Shaping a minibinder for a SegE-like GIY-YIG protein

The target is a putative SegE-like GIY-YIG endonuclease from Gammaproteobacteria, possibly just one domain of it: MEAWQYNEDWSEEELTNGSYVGFVYLFQFEDNTSYIGSKQMYKRVKDIKKLKDSSIENGWREYSSSSKIVNSKIQEGLNYTRTILWAFPTMKETLFVETALIINEGLKTGNLNLAVMHKARLPSGKDAVRIRGILQSLYEILN

The starting minibinder has 66 residues and three helices: MSEFQKEALKILFDVYEETEDADEFVELLSKRLLELAKEYAKKNGSEEYIPFIQSIVKKLIEDLKD

In silico complex, binder last:
């Protein structure tokens, strides 16, 4: 399993400093396919207000996604990166951001979030750059 | 961005404001996104949005489970 990469503003130290309970991630494969997901960091902790010293990690360090296609590509030995994009103090915010990304990222050629269900012609990747800006703005607005 | 995507994002924002926690959010969001996809299939013949939304809903439910 390749180690987690972190978006420029993030690190493991920042992620695990007690301020966050969930993160959104991106898998990118050498065949130019990608997948967006999210992960709850602590078992049964959906809000930072409920995080305790006794809380147990939810296996996020070795997590490879719930996607059968993503796991199949890893098993086949394709080169990939997995990147933590942003973390949030509630799972509600985490899932909101994940959904916004999937709605917009589904426009990129090779996105795997949609490949299982339907083959569709999608617009250019310029929306992906705009979405990152939107997500940062939405995070600030919602907190 | 397509009209479907713009309407889906509006629903996403509205449901976030209308709900209190993650479980309520996923439940209401799933209902409204599926209604939108069905409307597009009925009115415009755009049946591709149904499996798109079904995939999102399935993923949200899975992501809630730990």
């Amino acid at each position: 399993m390749e180690a987690w990469q972190y978006n420029e503003d993030w690190s493991e130290e920042e992620l695990t400093n007690g301020s966050y309970v969930g993160f959104v991630y991106l898998f990118q494969f050498e065949d130019n396919t990608s997948y967006i997901g999210s992960k709850q960091m602590y078992k049964r902790v959906k809000d930072i207000k409920k995080l305790k010293d006794s809380s147990i990690e939810n296996g996020w360090r070795e997590y490879s996604s719930s996607s059968k296609i993503v796991n199949s590509k890893i098993q086949e030995g394709l080169n990939y990166t997995r990147t933590i994009l942003w973390a949030f103090p509630t799972m509600k915010e985490t899932l909101f951001v994940e959904t916004a990304l999937i709605i917009n990222e589904g426009l990129k050629t090779g996105n795997l979030n949609l490949a299982v269900m339907h083959k569709a012609r999608l617009p250019s990747g310029k929306d992906a750059v705009r979405i990152r800006g939107i997500l940062q703005s939405l995070y600030e607005i919602l907190n | 961005m397509s009209e479907f995507q713009k309407e889906a994002l509006k629903i996403l924002f509205d449901v976030y404001e209308e709900t209190e926690d993650a479980d309520e959010f996923v439940e209401l969001l799933s209902k409204r996104l599926l209604e939108l996809a069905k409307e597009y299939a009925k009115k415009n013949g755009s049946e591709e949005y149904i499996p798109f939304i079904q995939s999102i809903v399935k993923k949200l439910i899975e992501d809630l489970k730990d």

The site centres on a target helix running from Met91 to Asn104. Binder helices 1 and 2 lie against its Lys92 and Phe96, with helix 1 continuing to Ile103. Helix 3 runs past the target's Leu95, Glu98 and Ile102 toward a strand carrying Tyr35 and Ser38.

All structures and binding effects here are computed, and none has been measured. Each trial makes replacements in the parent sequence, the best binder so far.

1. What happens with A22K and D63H? The predicted loss is large, and no reliable pose emerges. In the parent, Ala22 nestles against the target's Met91 and Lys92, while Asp63 hydrogen-bonds to its Ser38. A long, positive side chain beside Lys92 may clash or be repelled, though the bulkier histidine could also be responsible.

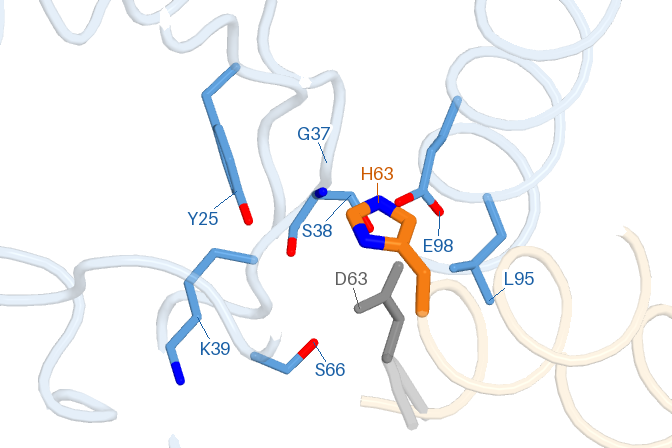
D63H overlaid on the parent's pose near target Ser38 and Glu98, with the old side chain gray, the new one orange and target residues blue. Only one of the repeated predictions is pictured each time, with dashes for its possible hydrogen bonds; some don't hold up in repeat predictions, and the text doesn't count them.

2. How does the binder take F25Q, P51V, S55F and D66T? It is expected to be a far weaker binder, with no dependable placement. Phe25 had covered the target's Lys92, Leu95 and Phe96, a largely oily patch that probably suits glutamine poorly. Positions 51 and 55 had no consistent contact, and Asp66 had a backbone hydrogen bond to target Asn58.

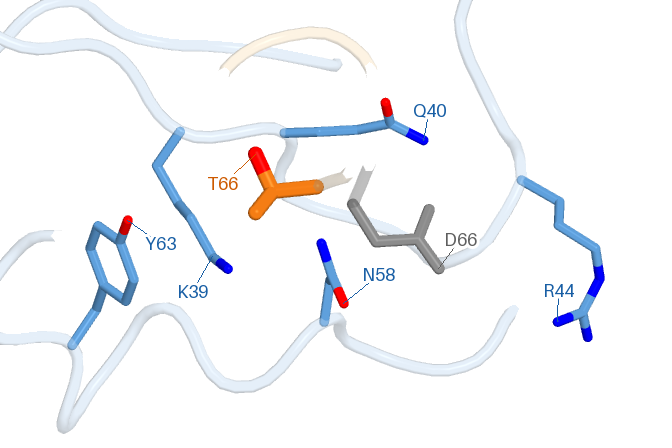
D66T laid onto the parent's pose, near target Lys39, Gln40 and Asn58.

3. What about Q5L, L12G, Y16F and L60M? The modelled interface deteriorates sharply, leaving the pose uncertain. All four positions had touched the target's helix. Glycine is a natural suspect, since it removes the leucine resting on target Phe96, Thr99 and Ala100 and tends to loosen helices. Leucine at 5 also cannot keep glutamine's hydrogen bond to the backbone of target Ile103.

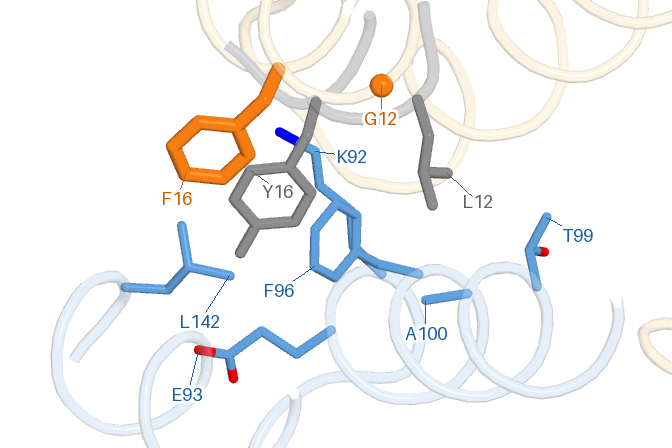
Y16F and L12G on the parent's pose, with target Lys92, Phe96, Thr99 and Ala100.

4. Do Q5M, S55L, K59N and L64Y make a difference? Predicted binding is essentially unchanged, so the parent stays. Met5 loses the hydrogen bond to target Ile103, while Leu55 gains contact with target Leu114. Asn59 trades lysine's salt bridge to target Glu98 for a hydrogen bond, and Tyr64 still lies against target Lys46 and Leu95. Gains and losses may be cancelling.

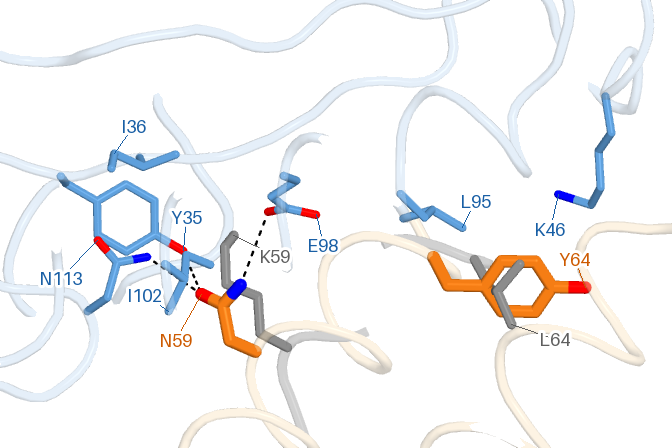
K59N and L64Y beside target Tyr35, Lys46, Leu95 and Glu98.

5. Where do F52Q and E62H lead? To a predicted gain, and both are carried forward. Phe52 only grazed the target's Ile102 and Ile103, whereas Gln52 settles against its Leu107, as does the binder's Phe4. His62 rests on target Ser66 in place of glutamate's hydrogen bond. Better packing around Leu107 may help, although the binder's Leu9 and Lys59 lose some packing.

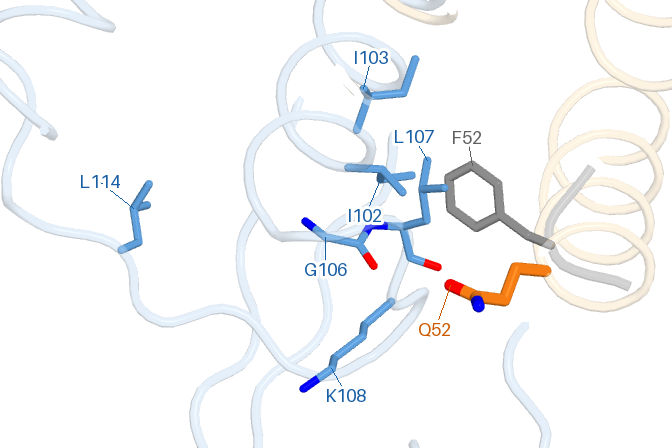
F52Q among target Ile102, Ile103, Leu107 and Leu114.

6. What comes of L12M, E17Y, A22W and L29S? They are predicted to impair binding severely, and no convincing complex forms. Tryptophan may be too large for alanine's place against target Met91 and Lys92, and methionine alters the contact with target Phe96. Glu17 and Leu29 hardly reached the target, but serine at 29 could weaken the binder's own core.

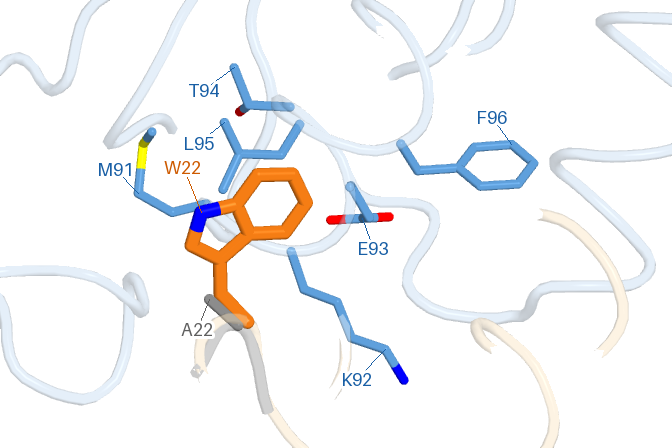
A22W superimposed on the parent's pose, beside target Met91 and Lys92.

7. How do Q5E, F25R, Y49H and I56V fare? The variant is predicted to bind much more weakly and lacks a trustworthy pose. Arginine puts a charge where Phe25 met the target's Leu95 and Phe96, close to its positive Lys92. Glutamate lacks the amide that Gln5 offered the backbone of target Ile103. Tyr49 and Ile56 had leaned on target Leu107 and Ile102, so there are several possible causes.

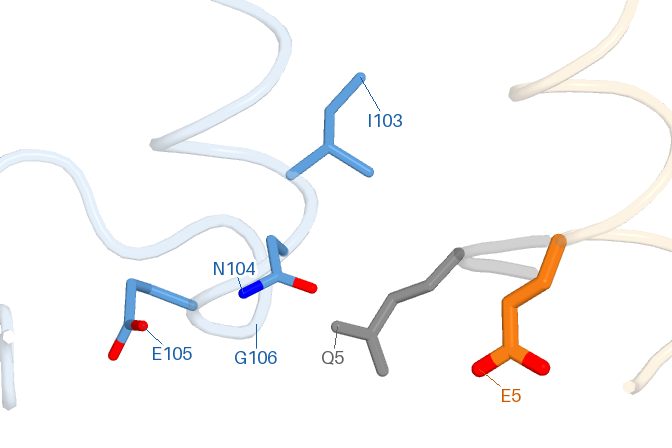
Q5E placed on the parent's pose, near target Ile103 and Asn104.

8. What is the effect of S2T, L34M, P51I and K59Q? This variant is predicted to bind more tightly and becomes the parent sequence. Only position 59 consistently touches the target. Glutamine keeps lysine's hydrogen bonds to target Tyr35 and the Ile36 backbone, and replaces the Glu98 salt bridge with another hydrogen bond. A neutral amide may suit this polar spot, though removing Pro51 could also steady helix 3.

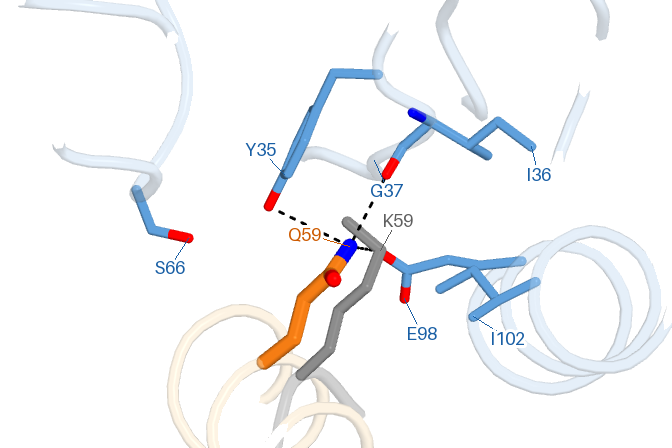
K59Q with target Tyr35, Ile36 and Glu98.

9. What follows from F13A, Y16F, Q59K and D63E? A predicted loss. Ala13 gives up the ring's contact with target Phe96 and touches Pro123 instead, while Phe16 keeps tyrosine's contacts and adds target Ile131. Lys59 restores the salt bridge, and Glu63 bonds to target Ser38 but remains near the like-charged Glu98. The binder's Leu64 loses its backbone bond to target Lys46. Uncovering Phe96 may matter, but no replacement is tested alone.

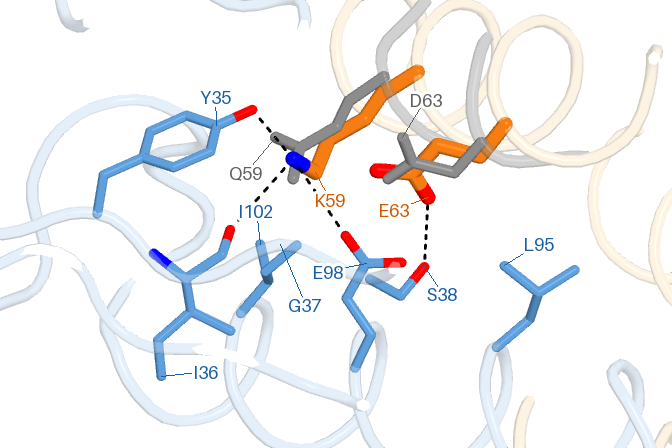
Q59K and D63E near target Tyr35, Ser38 and Glu98.

10. And Y16F with E48I, S55A and D66N? The modelled interface improves, and all four join the parent sequence. Asp66 only brushed target Gln40 and Asn58, whereas Asn66 makes backbone hydrogen bonds with target Lys39 and Asn58, perhaps securing the binder's tail. Phe16 preserves tyrosine's contacts with target Lys92, Glu93 and Phe96. Ala55, a good helix former, skims target Asn113 and Leu114, and Ile48 makes no lasting contact.

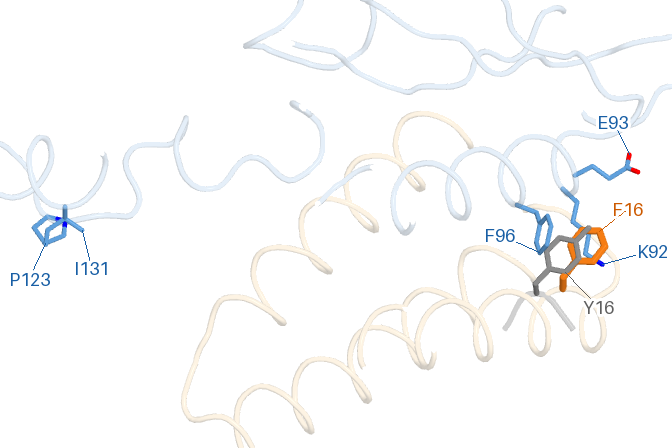
Y16F against target Lys92, Glu93 and Phe96.

11. What do D21N and D63Q bring? The result is expected to be a weaker binder. Position 21 only grazes target Lys92 either way. Gln63 removes the negative charge near target Glu98, bonds to the backbone of Ser38 and lies against Leu95, which the binder's Leu64 no longer contacts. The longer side chain may disturb its neighbour's fit, though losing Asp21's charge near Lys92 could count too.

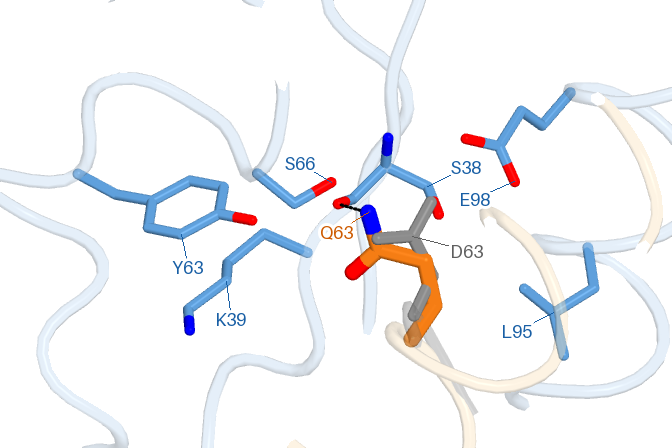
D63Q near target Ser38, Leu95 and Glu98.

12. What if D63Q comes with E20D, D21Q and L60F? The predicted loss is large, with no credible pose. Positions 20 and 21 were at the fringe, just reaching target Lys92, but Leu60 sat directly on target Leu95. A phenyl ring there may crowd the helices apart, adding to any cost of Gln63.

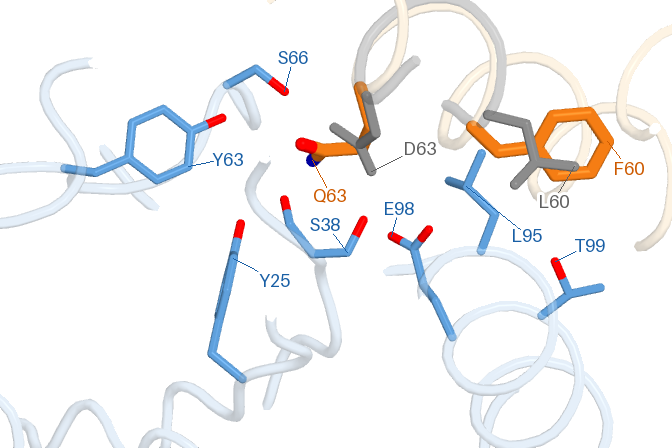
D63Q and L60F mapped onto the parent's pose, around target Ser38, Leu95 and Thr99.

13. How does the pair D63L and L64I do? It is predicted to impair binding greatly. Leu63 touches target Ser38 and Leu95 but cannot make aspartate's hydrogen bond. Ile64 still touches target Lys46, yet loses the backbone bond to it and the contact with Leu95. The binder's Asn66 also lets go of target Lys39. Together, these changes suggest that the end of helix 3 depends on precisely placed polar contacts.

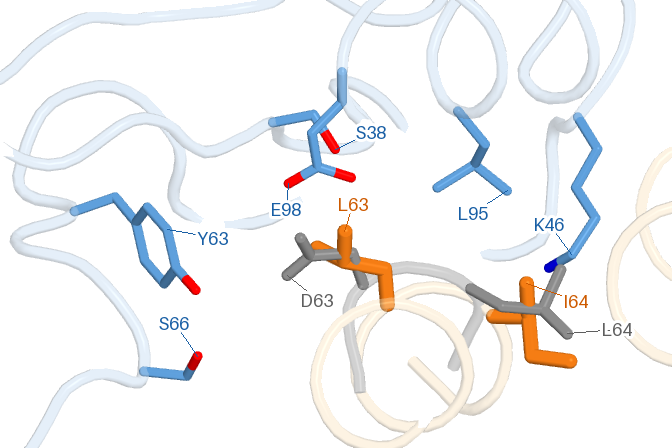
D63L and L64I with target Ser38, Lys46 and Leu95.

14. What results from Q5N, F16Y, A22G and I48M? The modelled interface deteriorates. The shorter Asn5 loses the hydrogen bond to target Ile103 and contact with Leu107, while Gly22 leaves target Met91 and scarcely reaches Lys92. Tyr16 keeps the same partners. The binder's Ala8 and Leu64 also lose packing, and new contacts from Met48 to target Met117 and Leu60 to target Thr99 apparently do not compensate.

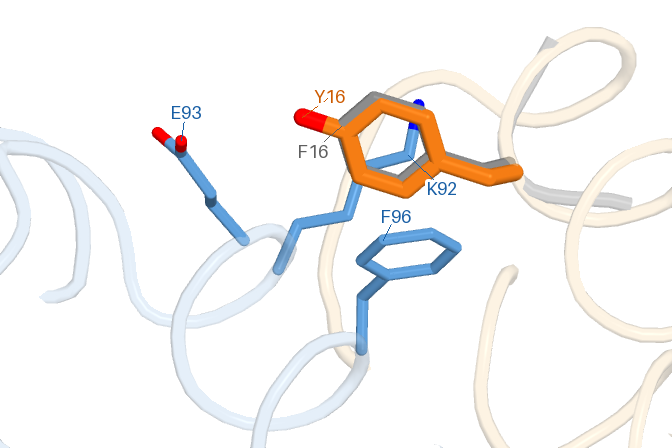
F16Y beside target Lys92, Glu93 and Phe96.

15. Does F16Y with L60I shift anything? Predicted binding holds about level, and the parent is retained. Tyr16 meets target Lys92, Glu93 and Phe96 as phenylalanine does. Ile60 touches target Leu95 more lightly than leucine did and skims Glu98 and Thr99, so a side chain of the same size seems acceptable.

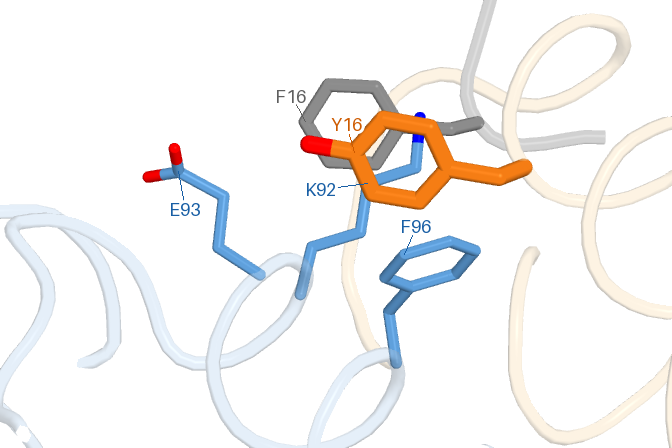
F16Y at the target's Lys92, Glu93 and Phe96.

16. What about F16Y alongside E18Q, E20D and K65N? There is no clear predicted change, and none is adopted. Positions 18 and 65 have no regular contact with the target, and position 20 still only brushes its Lys92. Tyr16 again matches phenylalanine's contacts, suggesting that the hydroxyl matters little.

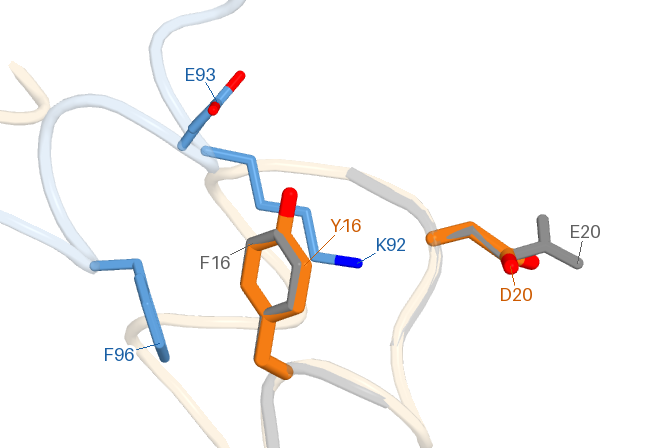
F16Y and E20D near target Lys92, Glu93 and Phe96.

The best design overall comes from trial 10 and also carries the replacements from trials 5 and 8. It is predicted to bind far more tightly than the starting binder, with a confidently modelled interface: MTEFQKEALKILFDVFEETEDADEFVELLSKRLMELAKEYAKKNGSEIYIIQIQAIVKQLIHDLKN

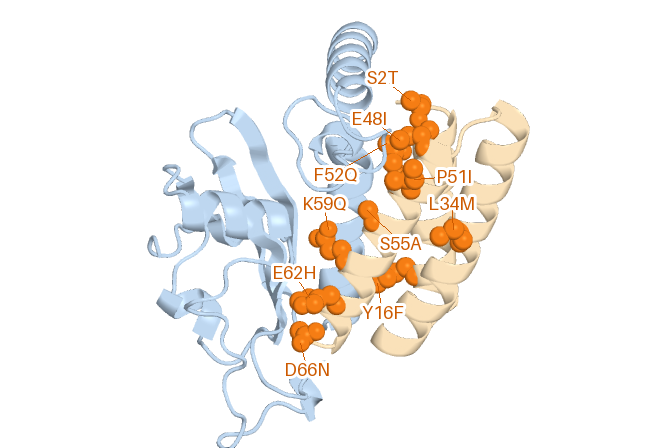
The final complex, with the target pale blue, the binder pale orange and side chains that differ from the start as orange spheres.

What does this target want? The predictions favor hydrophobic cover along its helix, although grouped replacements make each preference an inference. Binder Leu12, Phe13, Phe25 and either Phe or Tyr at 16 surround target Phe96. Ala8 and Leu9 meet target Ile103, whose backbone bonds to binder Gln5. Small Ala22 fits beside target Met91 and Lys92, Ile56 covers target Ile102, and Leu or Ile at 60 faces target Leu95.

Along helix 3 and the tail, the predictions favor well-placed polar groups. Binder Gln59 links target Tyr35, Ile36, Glu98 and, in the final model, Asn113. Asp63 bonds to target Ser38, while Leu64 and Asn66 make backbone bonds with target Lys46, Lys39 and Asn58. Binder Gln52 ends up against target Leu114, and His62 against target Ser66.

The models argue against polar or charged residues at binder position 25, glycine or bulk at 22, shrinking 12 or 13, and a ring at 60. They also discourage replacing Asp63: despite its closeness to target Glu98, every variant that changes it is predicted to bind more weakly.